Designing a nanobody against a cyanobacterial DUF4145 protein

The nanobody covers a patch of helices and loops on a DUF4145 domain-containing protein from Cyanophyceae. This surface combines a glutamate-rich stretch, a loop with exposed backbone and a helix face bearing phenylalanines.

Target sequence: MTQGQHPVERMDYHLDGITEAELLVLKTHLLIEKALFTAVQRRLPNPYFLQKAKPGFAQLLSLAKAFFYKEGQEEIWEAIQALNAIRNRLAHELEPGDMKSELRKMSCVTHLPDDFSLEHPSALSVLNHVAGFLIGFASSLST

Starting nanobody: DVQLQASGGGSVQAGGSLRLSCVASQNISRMFSLGWYRQVPGSQRERVALIYSDRTRYAGSVEGRFTISRDNAKNSIYLQMNNLKPEDSAVYYCRALSFEAYWGQGTQVTVSS

Every structure and outcome here comes from computer prediction, not from an assay. Residues are numbered sequentially along each chain, without an antibody numbering scheme. All substitutions are in the binder, and each design is compared with the working design, the best so far, which is initially the starting nanobody.

1. What does R55H/L97G do, given that Arg55 in CDR2 forms a salt bridge with target Asp114 and Leu97 in CDR3 rests against target Gln73, Glu75 and Ile76? The pair is predicted to be very harmful. No reliable binding arrangement emerges, and the loss of leucine's nonpolar bulk is one plausible cause.

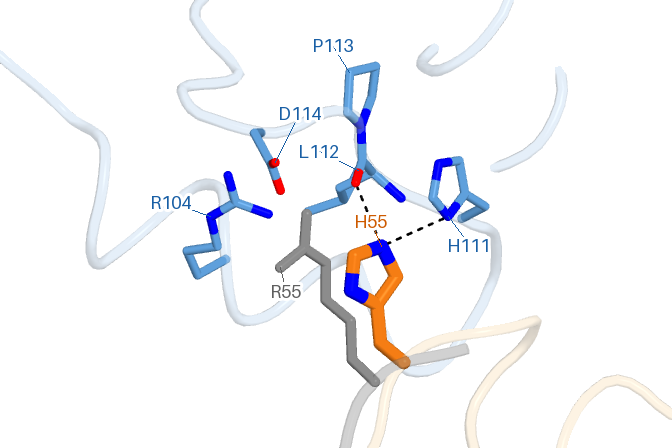
R55H beside target Arg104, Leu112 and Asp114, with the old side chain gray, the new one orange and target residues blue. The close-ups each come from a single predicted structure, whose polar contacts are dashed; a bond that most other predictions lack is treated as absent in the text.

2. Ser33 in CDR1 hydrogen-bonds to target Glu75, and Arg55 to the backbone of target Leu112. How does S33T/R55Q fare? It scores far below the working design. Gln55 keeps the backbone bond but has no charge for Asp114, Thr33 only grazes Glu75, and binder Arg57 loses its salt bridge to target Glu78. Threonine's extra methyl may spoil a close polar fit.

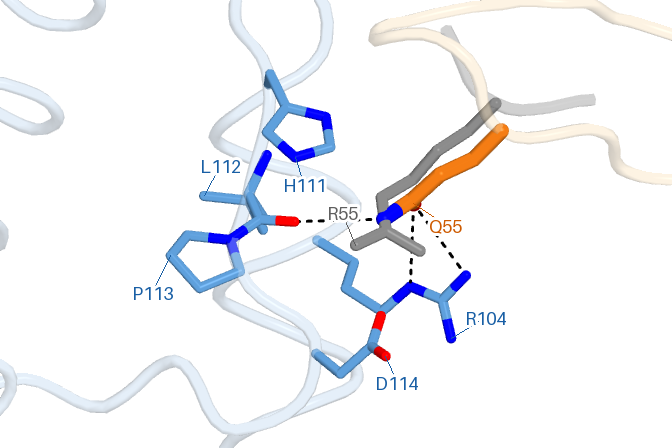
R55Q near target Arg104, Leu112 and Asp114.

3. What follows from R55W/F99T, which replaces the Asp114 partner along with a CDR3 ring lying on target Phe133, Gly136, Phe137 and Ser140? The pair is predicted to be tolerated, with no real change, so the working design stays. Trp55 leans on target Arg104 and Lys105, while Thr99 keeps Phe133 and a backbone bond to target Gln73. Tryptophan's new packing may offset the losses.

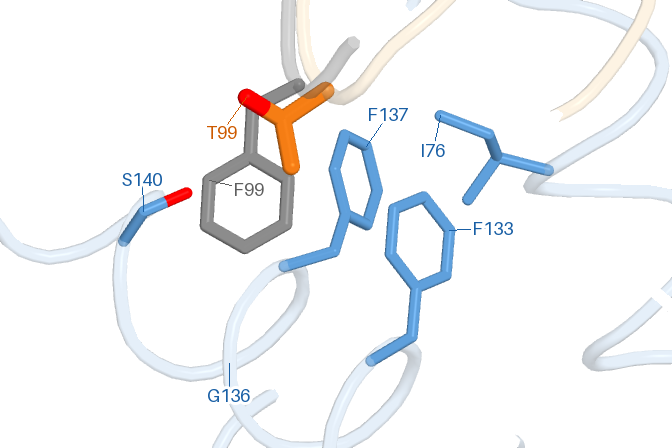
F99T with target Phe133, Gly136, Phe137 and Ser140.

4. Ser53 in CDR2 bonds to the backbone of target Thr110 and His111, and Ala101 in CDR3 sits against target Gly72. What is the effect of S53T/A101R? The prediction is severely damaging, with no dependable model of the complex. Both substitutions enlarge small residues near target backbone, so crowding is possible.

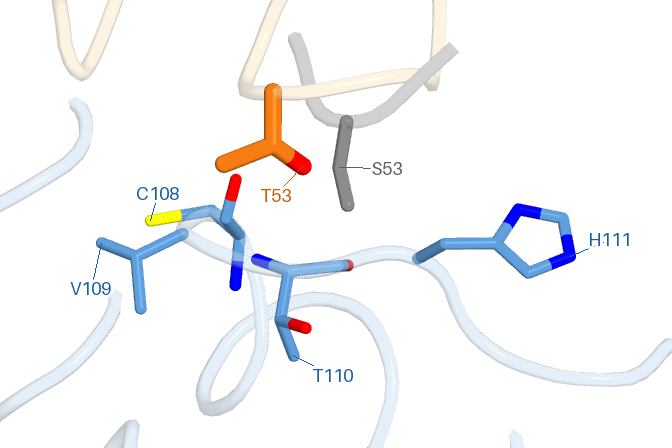
S53T, overlaid on the earlier design's pose, with target Thr110 and His111.

5. How does R57V/F99H compare, when Arg57 in CDR2 pairs with target Glu78 and Phe99 covers the Phe133 helix? It scores far below the working design and yields no trustworthy pose. Valine cannot form the salt bridge and histidine is more polar than phenylalanine, but their effects cannot be separated.

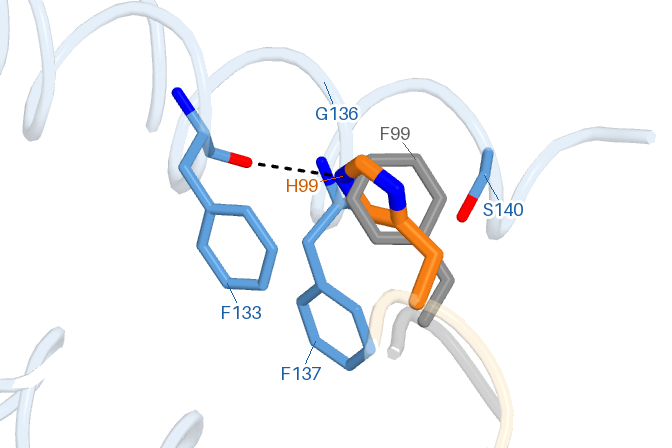
F99H near target Phe133, Gly136, Phe137 and Ser140.

6. Leu50 in CDR2 lies against target Glu75, and Phe99 against the Phe133 helix. What does L50Y/F99Y bring? It is predicted to be helpful and becomes the working design. Tyr50 still touches Glu75, and Tyr99 keeps the ring's packing while adding hydrogen bonds to the backbone of target Phe133 and Phe137. Binder Tyr52 also gains contacts, although the Arg57 salt bridge disappears. Rings that can both pack and hydrogen-bond may suit this partly polar surface.

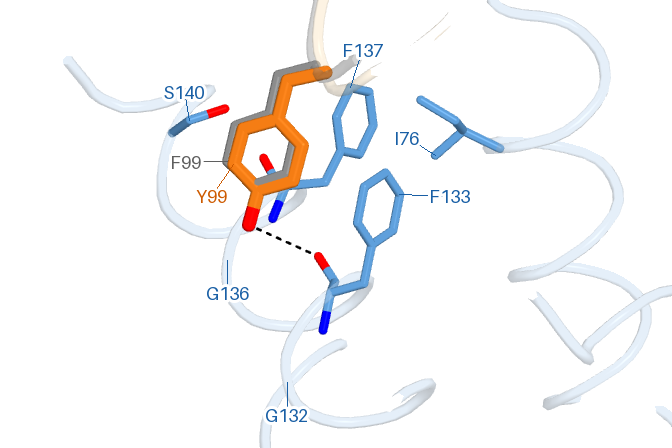
F99Y with target Phe133, Gly136, Phe137 and Ser140.

7. Ser53 now bonds to the backbone of target Val109, and Glu100 in CDR3 pairs with target Lys70. Where does S53Q/E100Y land? It scores far below the working design, without a credible docked structure. Glutamine may be too long for serine's place, and tyrosine gives up the charge pairing.

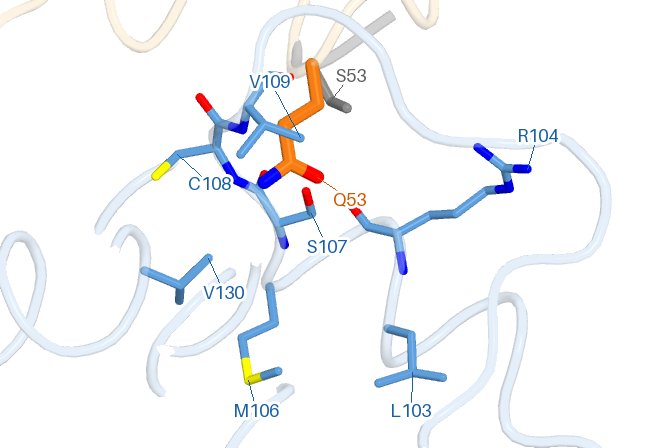
S53Q, overlaid on the earlier design's pose, with target Ser107, Cys108 and Val109.

8. What happens with Y52R/Y99R, given that Tyr52 in CDR2 touches target Glu75 and bonds to the backbone of target Lys105, Met106 and Ser107, while Tyr99 lies along the Phe133 helix? The pair is predicted to be harmless but no advance, and is not kept. Arg52 preserves those backbone bonds, and Arg99 rests on Phe133 and bonds to the backbone of target Gly132. Arginine's long stem and flat polar tip probably imitate tyrosine.

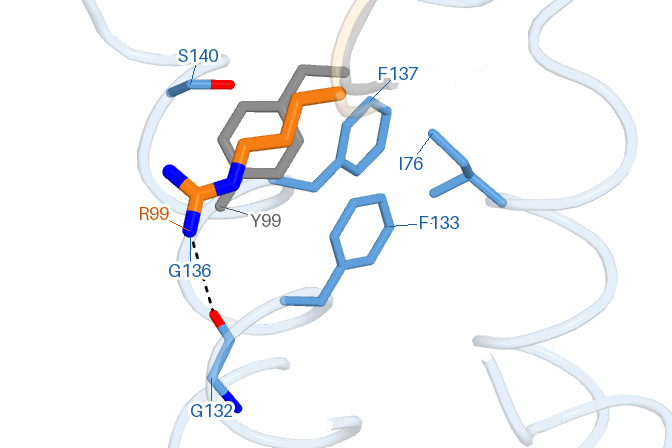
Y99R near target Gly132, Phe133 and Gly136.

9. Phe32 in CDR1 contacts target Glu75, Ile76, Cys108 and Phe133, whereas Ser98 in CDR3 only brushes Ile76 and Phe133. What comes of F32R/S98N? It scores above the working design and takes its place. Arg32 keeps the Phe133 contact and adds a hydrogen bond to the Cys108 backbone, while Asn98 stays peripheral. The new bond may explain the gain, though neither substitution is tested alone.

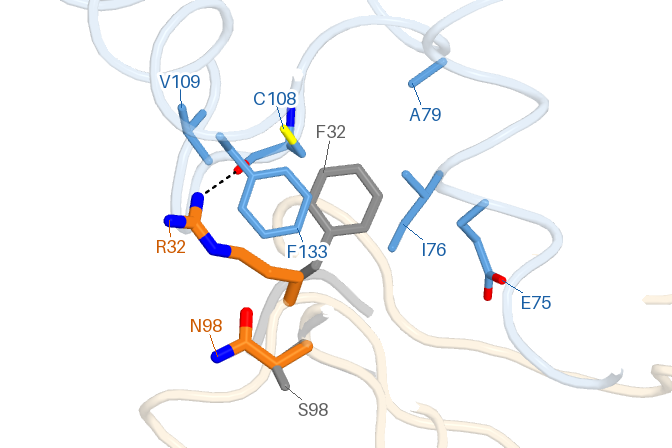
F32R and S98N with target Ile76, Cys108 and Phe133.

10. How does R55K/Y99F perform, when Arg55 bonds to target Leu112 and Asp114 and Tyr99 to the backbone of target Phe133 and Phe137? It is predicted to be tolerated, about level with the working design, which stays. All of those bonds vanish, but Lys55 still lies against target Arg104 and Phe99 still covers the helix. The bonds therefore seem dispensable, which hints that Tyr50 contributes to the gain in design 6.

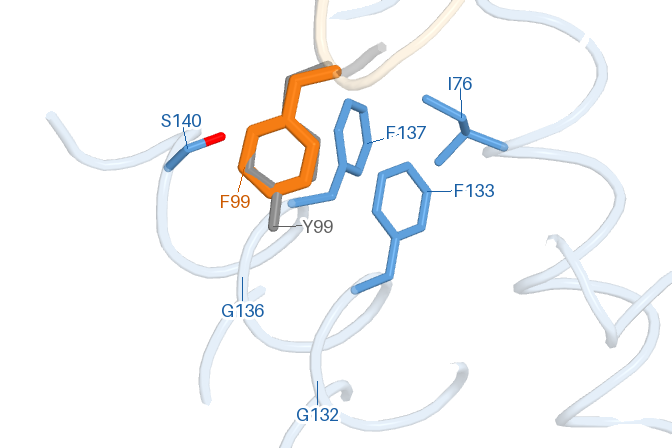
Y99F with target Phe133, Gly136, Phe137 and Ser140.

11. Asp54 in CDR2 touches target Thr110 and hydrogen-bonds to target His111, and Tyr99 covers the Phe133 helix. What does D54N/Y99D do? The pair is predicted to be harmful. Asn54 touches His111 without the bond, Asp99 makes little contact, and binder Glu100 loses its salt bridge. A short, charged side chain is probably a poor match for the nonpolar helix face.

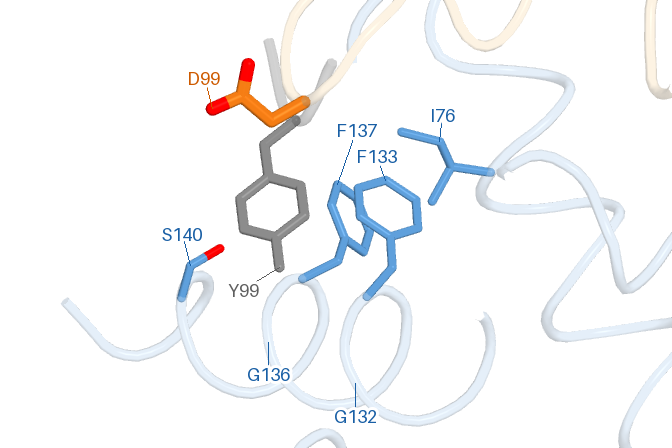
Y99D near target Ile76, Phe133 and Phe137.

12. What is the result of S33D/L97R, which alters two residues that both contact target Glu75? It is predicted to be highly damaging, and the complex has no reliable pose. Aspartate would bring a negative charge up to Glu75, and arginine would put a long, charged group where leucine meets target Ile76. Either could be responsible.

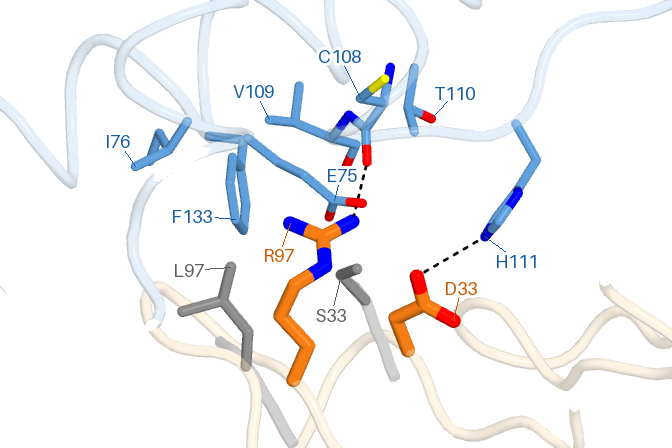
L97R and S33D with target Glu75, Ile76 and Cys108.

13. Arg32 bonds to the backbone of target Cys108, and Tyr50 rests on target Glu75. How does R32F/Y50L, a return to both starting residues, compare? It scores below the working design. Phe32 packs more widely but cannot make that bond, and Leu50 still touches Glu75. Binder Ser53 loses its bonds to the target loop, while binder Arg45 and Arg57 regain salt bridges. At least one of Arg32 and Tyr50 appears to matter, perhaps by helping to seat CDR2.

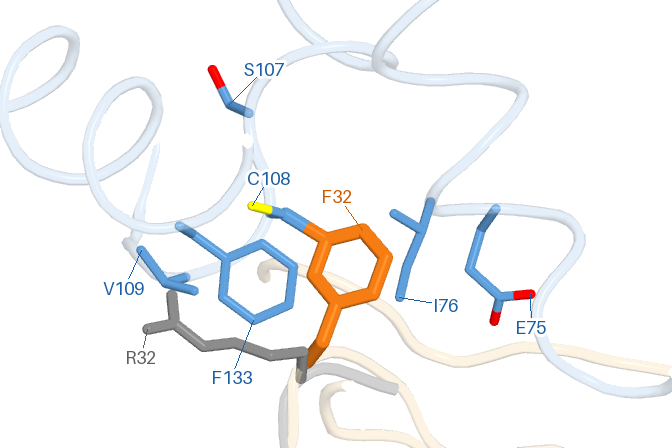
R32F with target Glu75, Ile76, Cys108 and Phe133.

14. What about Y52I/L97V, where Tyr52 lies on target Glu75, Ser107 and Cys108, and Leu97 on target Gln73, Glu75 and Ile76? The prediction is strongly harmful, with no settled binding arrangement. Both replacements are shorter and branch near the backbone, so they may fail to fill the same space.

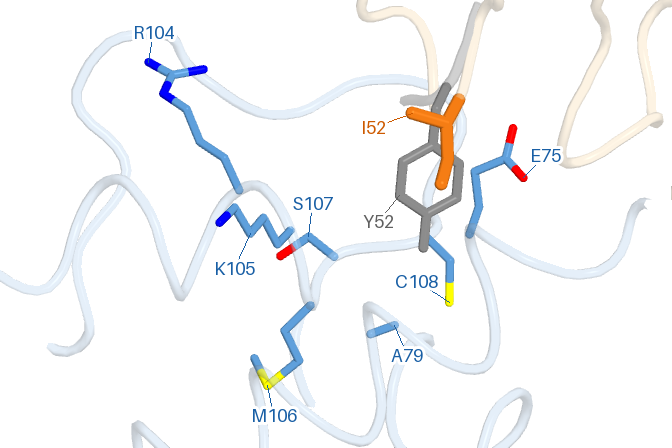
Y52I, overlaid on the earlier design's pose, with target Glu75, Ser107 and Cys108.

15. Tyr50 touches target Glu75, and Asp54 bonds to target His111. What does Y50L/D54S change? It scores far below the working design. Both new residues make only glancing contact, and binder Arg32 loses its bond to target Cys108. Together with designs 11 and 13, this suggests value in both Asp54 and Tyr50, without isolating either.

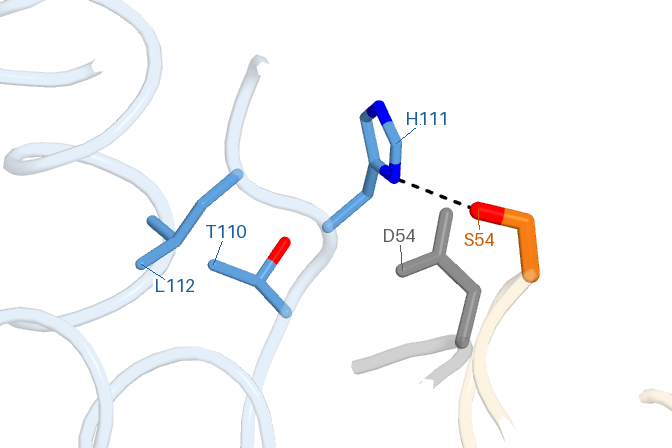
D54S near target Thr110, His111 and Leu112.

16. How does Y52K/R95D fare, given that Tyr52 contacts target Glu75, Ser107 and Cys108, while Arg95 in CDR3 bonds to the target Gly72 backbone and pairs with Glu75? It is predicted to be very damaging, and no dependable pose results. Since position 52 accepts a positive charge in design 8, the charge reversal facing Glu75 is the likelier cause.

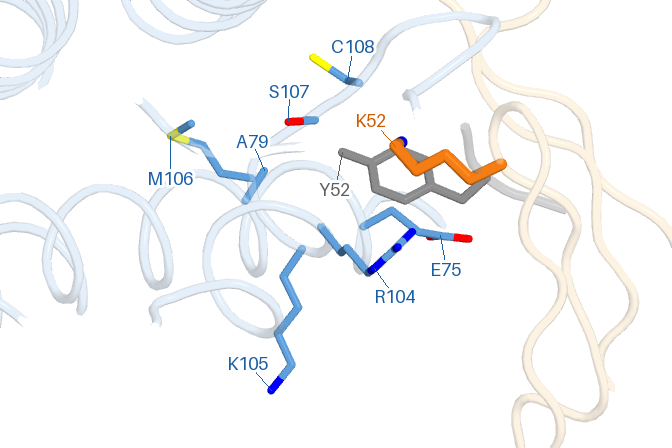
Y52K, overlaid on the earlier design's pose, with target Glu75, Lys105 and Ser107.

17. Arg32 reaches target Cys108 and Phe133, and Leu97 sits against target Gln73, Glu75 and Ile76. What follows from R32T/L97G? It scores far below the working design and gives no credible complex. Shortening both side chains probably leaves a gap in the middle of the interface.

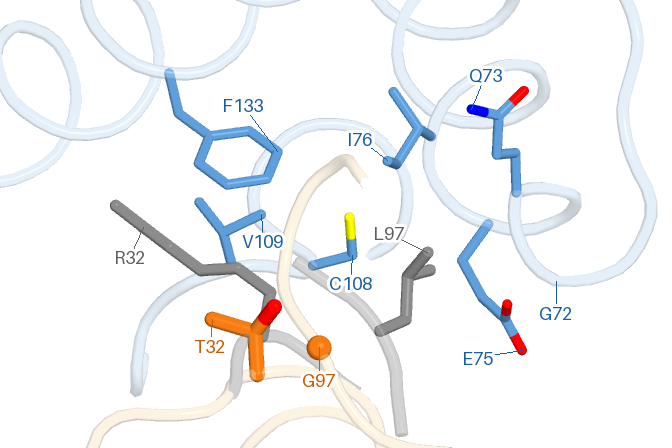
R32T and L97G with target Glu75, Ile76, Cys108 and Phe133.

The best overall is design 9, which carries F32R/L50Y/S98N/F99Y. It scores far above the starting nanobody, and its interface is predicted with confidence.

Final nanobody: DVQLQASGGGSVQAGGSLRLSCVASQNISRMRSLGWYRQVPGSQRERVAYIYSDRTRYAGSVEGRFTISRDNAKNSIYLQMNNLKPEDSAVYYCRALNYEAYWGQGTQVTVSS

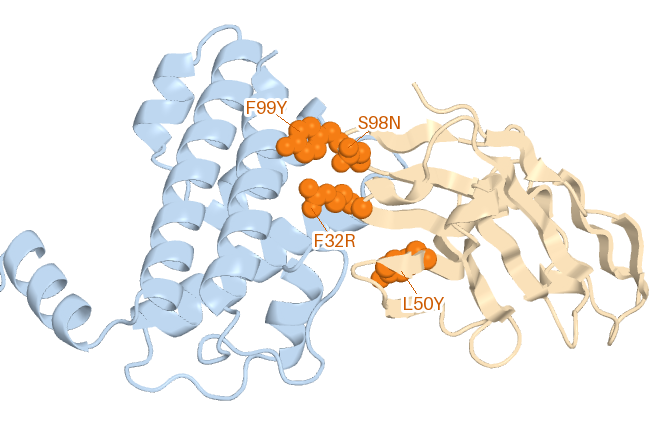
The whole final complex, with the target pale blue, the binder pale orange and the side chains that differ from the start as orange spheres.

What does this target want from a binder? Because substitutions come in pairs, preferences at single positions remain inferences. Around target Glu75, the predictions favor a positive Arg95, a small, neutral Ser33, an aromatic Tyr50 and a nonpolar Leu97; every design that replaces Leu97 loses its pose. Framework Tyr37 and Arg47, never varied, also engage the acidic stretch.

Along the target loop from Ser107 to His111, the predictions favor hydrogen-bonding side chains: a long Arg32, a small Ser53 and Asp54, with tyrosine or arginine at 52. Position 55 is more forgiving, accepting lysine or tryptophan. Position 99 carries tyrosine against the Phe133 helix in the best design, but also tolerates phenylalanine, arginine or threonine in the pairs tried.

The changes to avoid, by these predictions, are negative charge facing Glu75 or the Phe133 helix, extra bulk at 33 or 53, and the loss of Leu97, Tyr50 or Asp54.